# Reshaping a Minibinder for a Chromatiaceae RNA Helicase

A histidine on the target, an ATP-dependent RNA helicase from Chromatiaceae, lay where side chains from every helix of a 78-residue minibinder converged. Around it ran a largely nonpolar surface edged with arginines.

Target sequence: MSAMMHHLELGDLTHLEASQLRRRLAELIHQYVRERSVALAETILCYIEALCLHPDDCREAEQLCAYRRLARHWRCLADVQRLREQQGDQGWQS

Starting binder: SERERVKEILFEILSDPGSFVKFLAKILSEVSDKEEIKEILRKLREEMFEDLREYADEDEEEKIKKREKQFEEAIESV

In silico complex, binder last:
Amino acid sequence: MSAMMHHLELGDLTHLEASQLRRRLAELIHQYVRERSVALAETILCYIEALCLHPDDCREAEQLCAYRRLARHWRCLADVQRLREQQGDQGWQS
Amino acid sequence: SERERVKEILFEILSDPGSFVKFLAKILSEVSDKEEIKEILRKLREEMFEDLREYADEDEEEKIKKREKQFEEAIESV
């Protein structure tokens, strides 16, 4: 709960094991589909980026490419959600 | 514009829905069984393609339908 309410920095995650990062990432994605938010999307992105940099998890070019694609995806979701929250403040009319 | 950029990124990310779904299912398997993974992916599919349709032009609907079908087929393979 509080971790999703704080600004999470990549350096905070580099001390975790890859398995812990993957487990938390999976839990965060599960939560995201239930309750979408900018903060949650950005937290997910931070975990994905930590996995991209983790020596134990990203040893193959194929796996690194997959994580980078996933990161690009969640960055896009965060941008979309940010636009929606800005427009919601101004009477969004899509 | 920012909206056009978002649309382009969404189409690029969804250019290979099978690979995306497969990798995401692998991650989700850390905490979920197959039925739960599929449910999560179905909800995510709905959100992503709703976003894409919101930003896409009307003449892009056929491309969107093709990508969504590929996404759905990948979910069923989980």
């Amino acid at each position: 709960m509080s971790a999703m309410m704080h600004h999470l920095e990549l350096g905070d995650l580099t001390h975790l094991e890859a398995s812990q990062l993957r487990r938390r990432l999976a839990e965060l994605i599960h939560q995201y589909v239930r309750e979408r938010s900018v903060a949650l999307a950005e937290t997910i992105l931070c975990y994905i980026e930590a996995l991209c940099l983790h020596p134990d998890d990203c040893r193959e070019a194929e796996q690194l490419c997959a994580y980078r694609r996933l990161a690009r995806h969640w960055r896009c979701l965060a941008d979309v959600q940010r636009l929606r929250e800005q427009q919601g403040d101004q009477g969004w009319q899509s | 514009s920012e909206r056009e950029r978002v649309k382009e990124i969404l189409f690029e990310i969804l250019s290979d829905p099978g690979s995306f779904v497969k990798f995401l299912a692998k991650i989700l398997s850390e905490v979920s069984d197959k039925e739960e993974i599929k449910e999560i992916l179905r909800k995510l599919r709905e959100e992503m393609f709703e976003d894409l349709r919101e930003y896409a032009d009307e003449d892009e609907e056929e491309k969107i339908k093709k990508r969504e079908k590929q996404f759905e087929e990948a979910i069923e393979s989980v």

Every structure and binding outcome here was computed, with nothing measured. Each mutant was compared with the parent, meaning the best design so far.

## 1. I40->V

Binder I40, in helix 3, rested against target H30 and V33. When I40->V was introduced into the parent, predicted binding improved. Valine kept the same partners and binder L24 gained contact with target L70, so losing a methyl group may have let the helices settle better. This mutant became the parent.

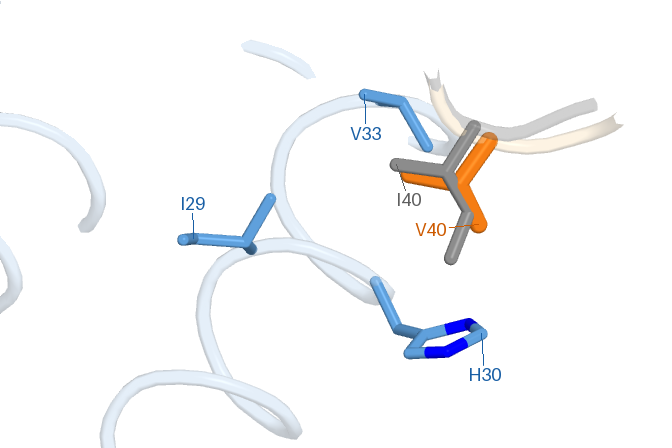
I40->V, with the old side chain gray, the new one orange and target I29, H30 and V33 blue. Only one of the repeated predictions is pictured each time, with dashes for its possible hydrogen bonds; the description keeps to bonds found in a majority of the models.

## 2. I27->W and K43->N

Binder I27, in helix 2, touched target L25 and A26, while K43, in helix 3, lay against target V33. With both replacements applied, predicted binding was greatly reduced. No reliable pose emerged. Tryptophan may have been too bulky, but neither replacement was tested alone.

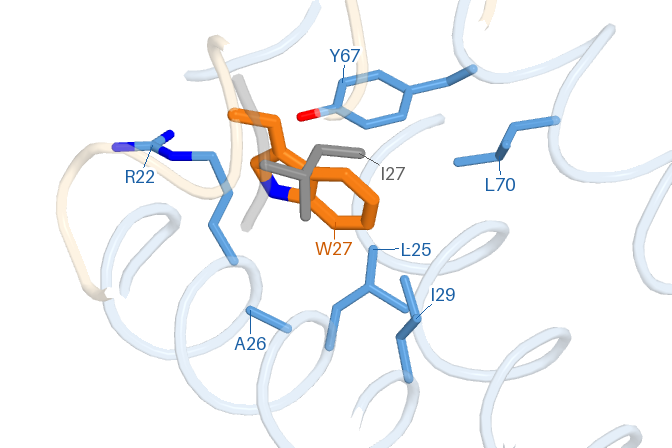
I27->W overlaid on the parent's pose, near target L25, A26, I29 and L70.

## 3. E54->N

Binder E54, in helix 3, formed a salt bridge with target R84. E54->N was evaluated, and the mutant was predicted to bind about as tightly as the parent. Asparagine gave up the bridge and met target W92, suggesting that the charge pair was dispensable or its loss offset.

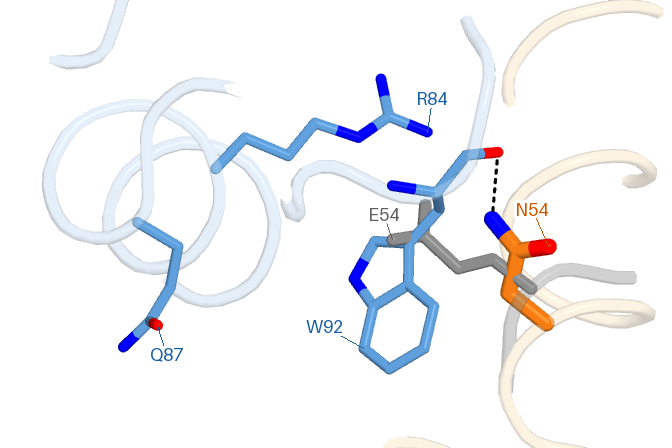
E54->N beside target R84, Q87 and W92.

## 4. V31->M

Binder V31, in helix 2, sat against target R23 and A26. As for V31->M, modelled binding suffered. Methionine kept target A26 but left R23 for E27 and H30, so a compact side chain probably fitted this spot better.

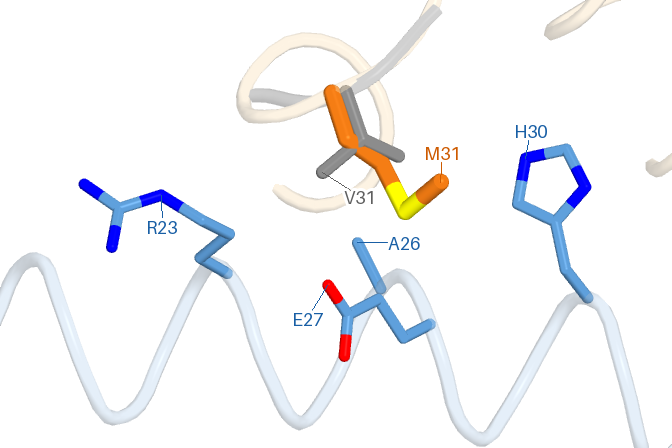
V31->M among target R23, A26, E27 and H30.

## 5. L24->V

Binder L24, in helix 2, nestled against target L70 and W74. When L24->V was introduced, predicted binding held steady. The shorter valine only grazed target L70, implying that leucine's packing contributed little.

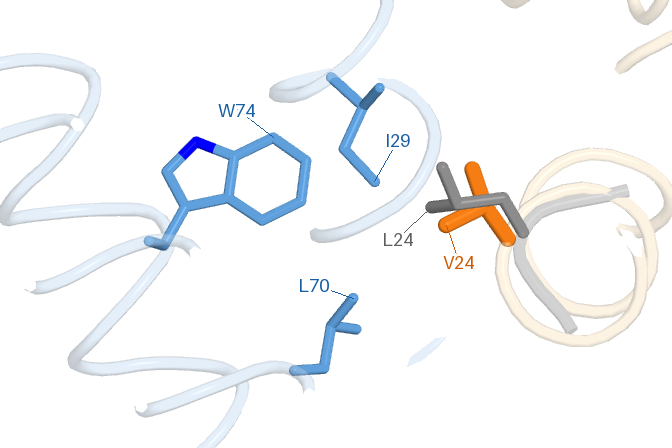
L24->V facing target I29, L70 and W74.

## 6. I13->S and L28->Y

Binder I13, in helix 1, touched the target's central histidine, H73, and L28, in helix 2, covered target A26 and I29. With both replacements applied, binding was expected to be far weaker.

Serine hydrogen-bonded to target H73 and touched C76, while tyrosine hydrogen-bonded to the backbone of target A26 and H30. However, binder V31 lost target A26, and binder S32 lost its hydrogen bond to target H30. Burying polar groups or crowding by the ring may have cost more than the new bonds repaid, though the replacements' effects could not be separated.

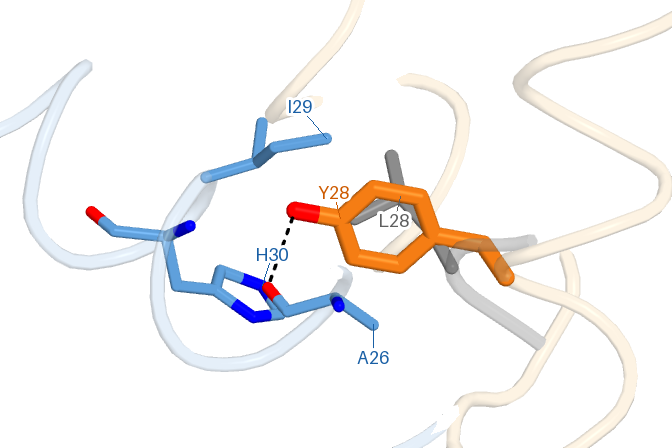
L28->Y beside target A26, I29 and H30.

## 7. R3->F and L24->F

Binder R3, in helix 1, brushed target Q87, and binder L24 contacted target L70 and W74. Phenylalanine was evaluated at both positions, and the mutant was predicted to be a far looser binder than the parent. Binder F3 met target L83, while F24 added target I29 to leucine's partners. These contacts did not explain the decline, and either ring could have been responsible.

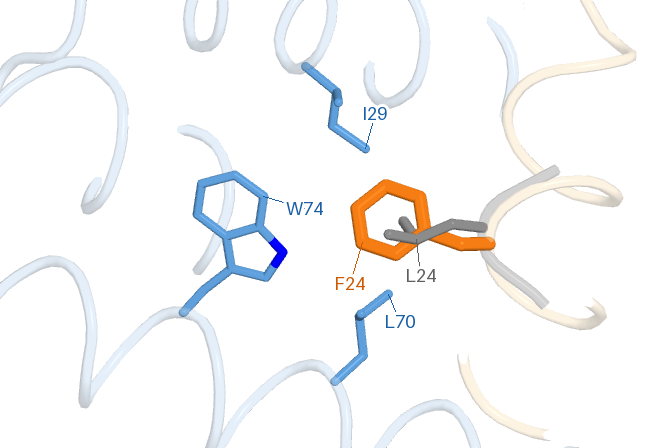
L24->F with target I29, L70 and W74.

## 8. E12->D

Binder E12, in helix 1, made a salt bridge with target R72. In the case of E12->D, computed binding was essentially unaffected. Aspartate kept the bridge and added a backbone hydrogen bond with target R69, so the shorter acid apparently served equally well.

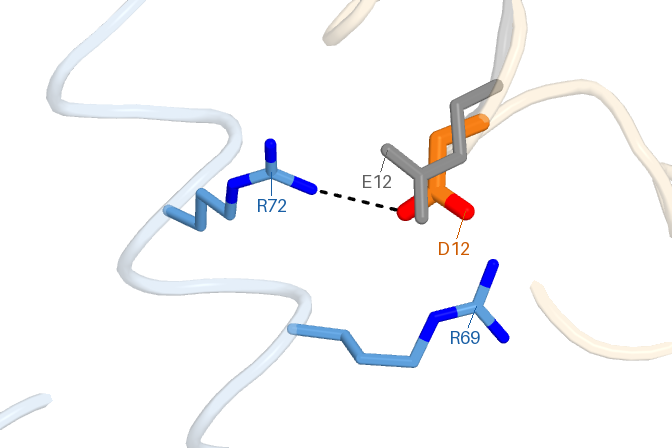
E12->D near target R69 and R72.

## 9. Y55->I

Binder Y55, in helix 3, leaned on target V80 and L83. When Y55->I was introduced, predicted binding stayed about level. Isoleucine contacted target W92 instead, which binder R3 and V6 also reached. One patch of packing seemingly substituted for another.

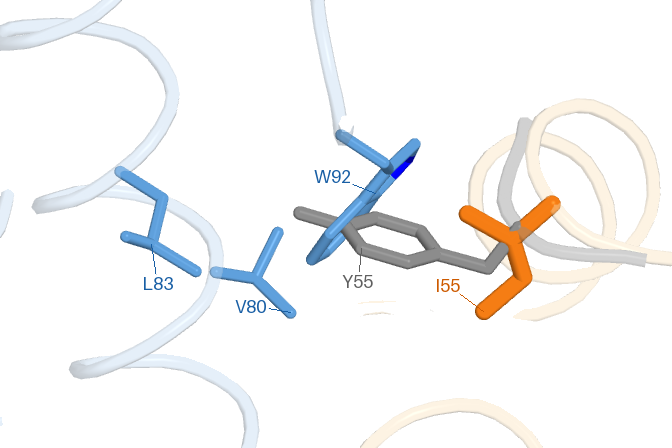
Y55->I with target V80, L83 and W92.

## 10. E50->M

Binder E50, in helix 3, scarcely reached target R84. With E50->M applied, modelled binding was maintained. Methionine merely skimmed target R36 and R84, probably too loosely for its chemistry to matter.

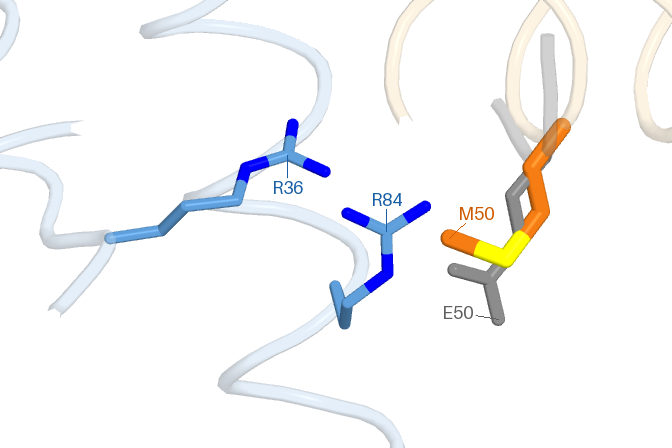
E50->M near target R36 and R84.

## 11. L10->F

Binder L10, in helix 1, touched target C76. L10->F was evaluated in a parent still carrying only I40->V, and the mutant was predicted to bind more tightly. The ring spanned target C76, L77 and V80, likely burying nonpolar surface that leucine had left uncovered. This mutant became the parent.

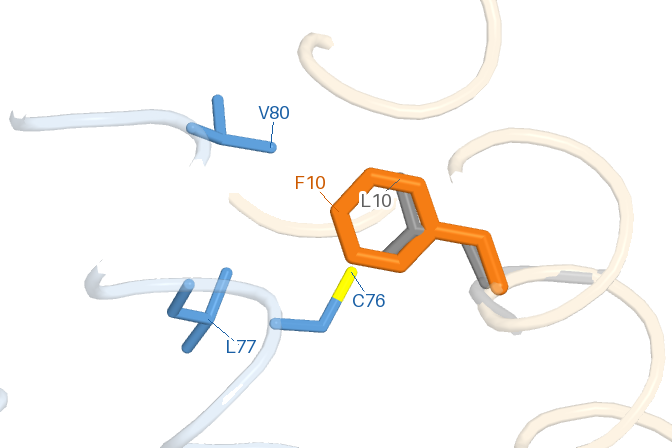
L10->F beside target C76, L77 and V80.

## 12. E47->F

Binder E47, in helix 3, lay along target R36. As for E47->F, predicted binding hardly changed. Phenylalanine kept that contact and added target V33, but the extra packing apparently offered no net benefit, and it was not carried forward.

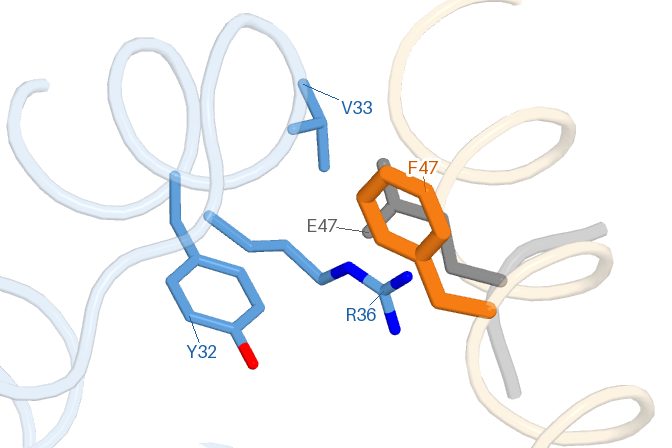
E47->F with target Y32, V33 and R36.

## 13. F23->D and Y55->L

Binder F23, in helix 2, covered target A66, Y67 and L70, while binder Y55 touched target V80. When both replacements were introduced, predicted binding improved.

Aspartate stayed against target A66 and L70 and formed a salt bridge with R69. Leucine kept target V80 and added W92. Elsewhere, binder V6 gained target D79 and L83, and binder I13 gained target C76, although some contacts lapsed, including the bridge from binder E54 to target R84. Charge pairing, leucine's fit or the wider repacking could have helped, since neither replacement was isolated. Both passed into the new parent.

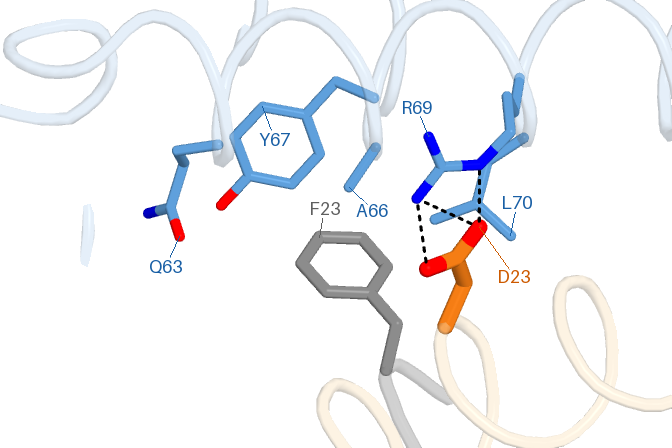
F23->D among target A66, Y67, R69 and L70.

## 14. E12->A and E30->L

Binder E12 now had no stable target contact, whereas E30, in helix 2, lay against target R22 and R23 and formed a salt bridge with R22. With both replacements applied, computed binding was reduced. Alanine remained unengaged, leucine touched target R22 without pairing its charge, and binder F10 lost target C76 and L77. The missing bridge was a plausible cause, but an effect of E12->A could not be excluded.

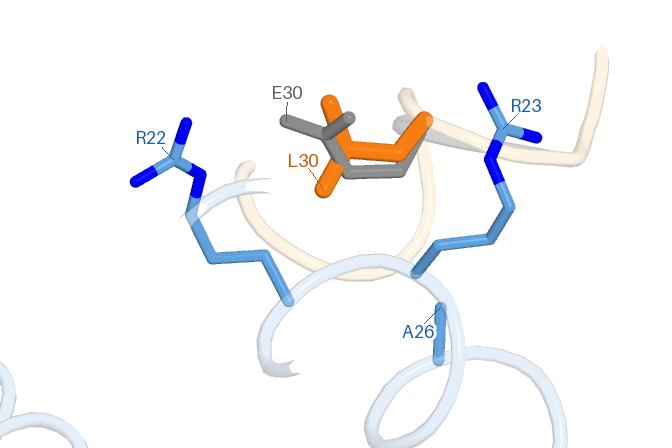
E30->L near target R22, R23 and A26.

## 15. S32->T

Binder S32, in a loop, hydrogen-bonded to target H30. S32->T was evaluated, and its predicted affinity roughly matched the parent's. Threonine made only glancing contact with that histidine, suggesting that the bond was worth little.

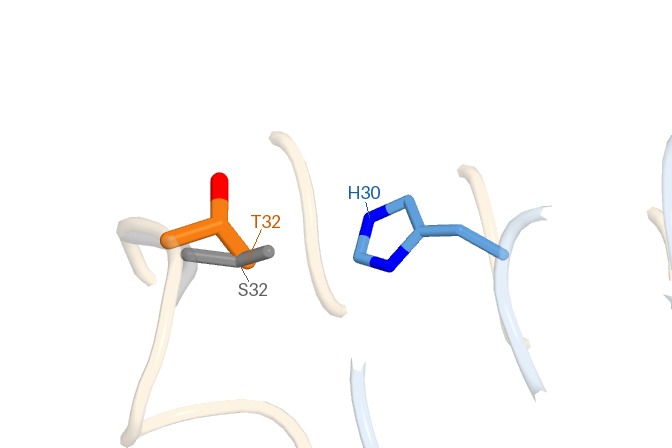
S32->T beside target H30.

## 16. E54->D

In this parent, binder E54 rested on target W92. In the case of E54->D, modelled binding was largely unaffected. Aspartate hardly reached the ring, and binder D51 lost its hydrogen bond to it. As with asparagine earlier, the position appeared tolerant.

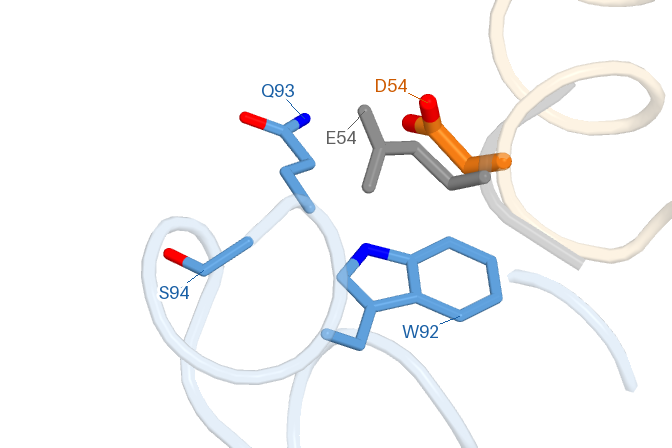
E54->D near target W92, Q93 and S94.

## 17. L24->N

Binder L24 still sat against target L70 and W74. When L24->N was introduced, predicted binding held steady. Asparagine hydrogen-bonded to target W74 while neighbouring contacts shifted, perhaps offsetting the lost packing. The parent was retained.

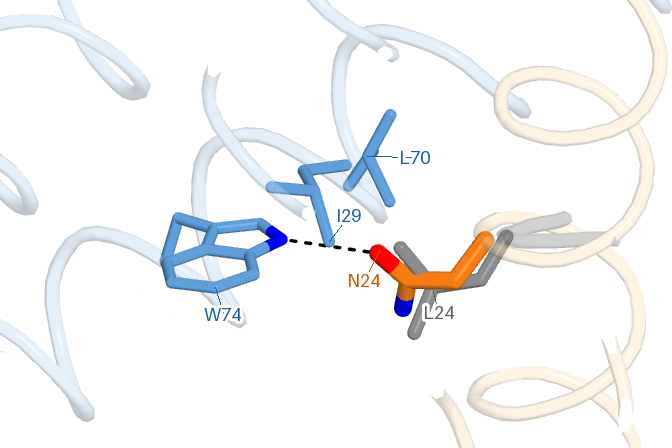
L24->N facing target I29, L70 and W74.

## The resulting design

Mutant 13 was the best overall, carrying L10->F, F23->D, I40->V and Y55->L. It was predicted to bind far better than the start, with a confidently modelled interface.

Final binder: SERERVKEIFFEILSDPGSFVKDLAKILSEVSDKEEIKEVLRKLREEMFEDLRELADEDEEEKIKKREKQFEEAIESV

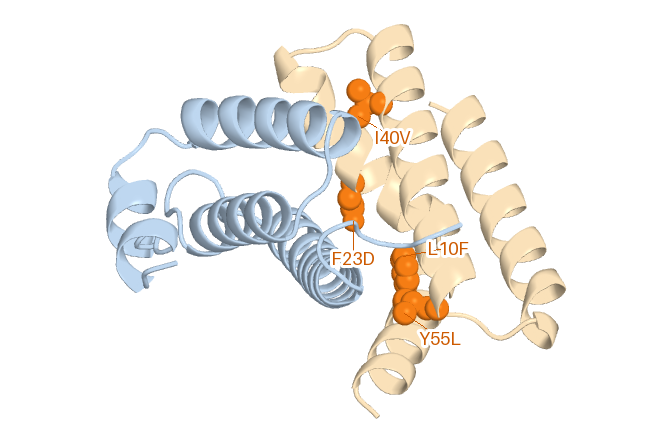
The final complex, with the target pale blue, the binder pale orange and side chains differing from the start as orange spheres.

## What this target wanted from a binder

The predictions favored nonpolar side chains sized to their surroundings: phenylalanine at binder position 10 over target C76, L77 and V80, valine at 40 against target H30 and V33, and valine at 31 against target R23 and A26. They also supported keeping binder I13, I27 and L28 aliphatic, although that evidence came only from double mutants.

Around this core, the preferred design placed acids at binder positions 23 and 30, opposite target R69 and R22, and leucine at 55 against target V80 and W92, again on evidence from paired replacements. Binder D51 paired with target R36 but was never varied. Binder positions 12, 32, 47, 50 and 54 tolerated the single replacements tried, and 24 accepted valine or asparagine.

The predictions argued against a long side chain at binder position 31 and, less certainly, against large rings at 3, 24, 27 or 28, small polar residues at 13 or 43, and removing the charge at 30. Added contacts or hydrogen bonds alone did not ensure better predicted binding.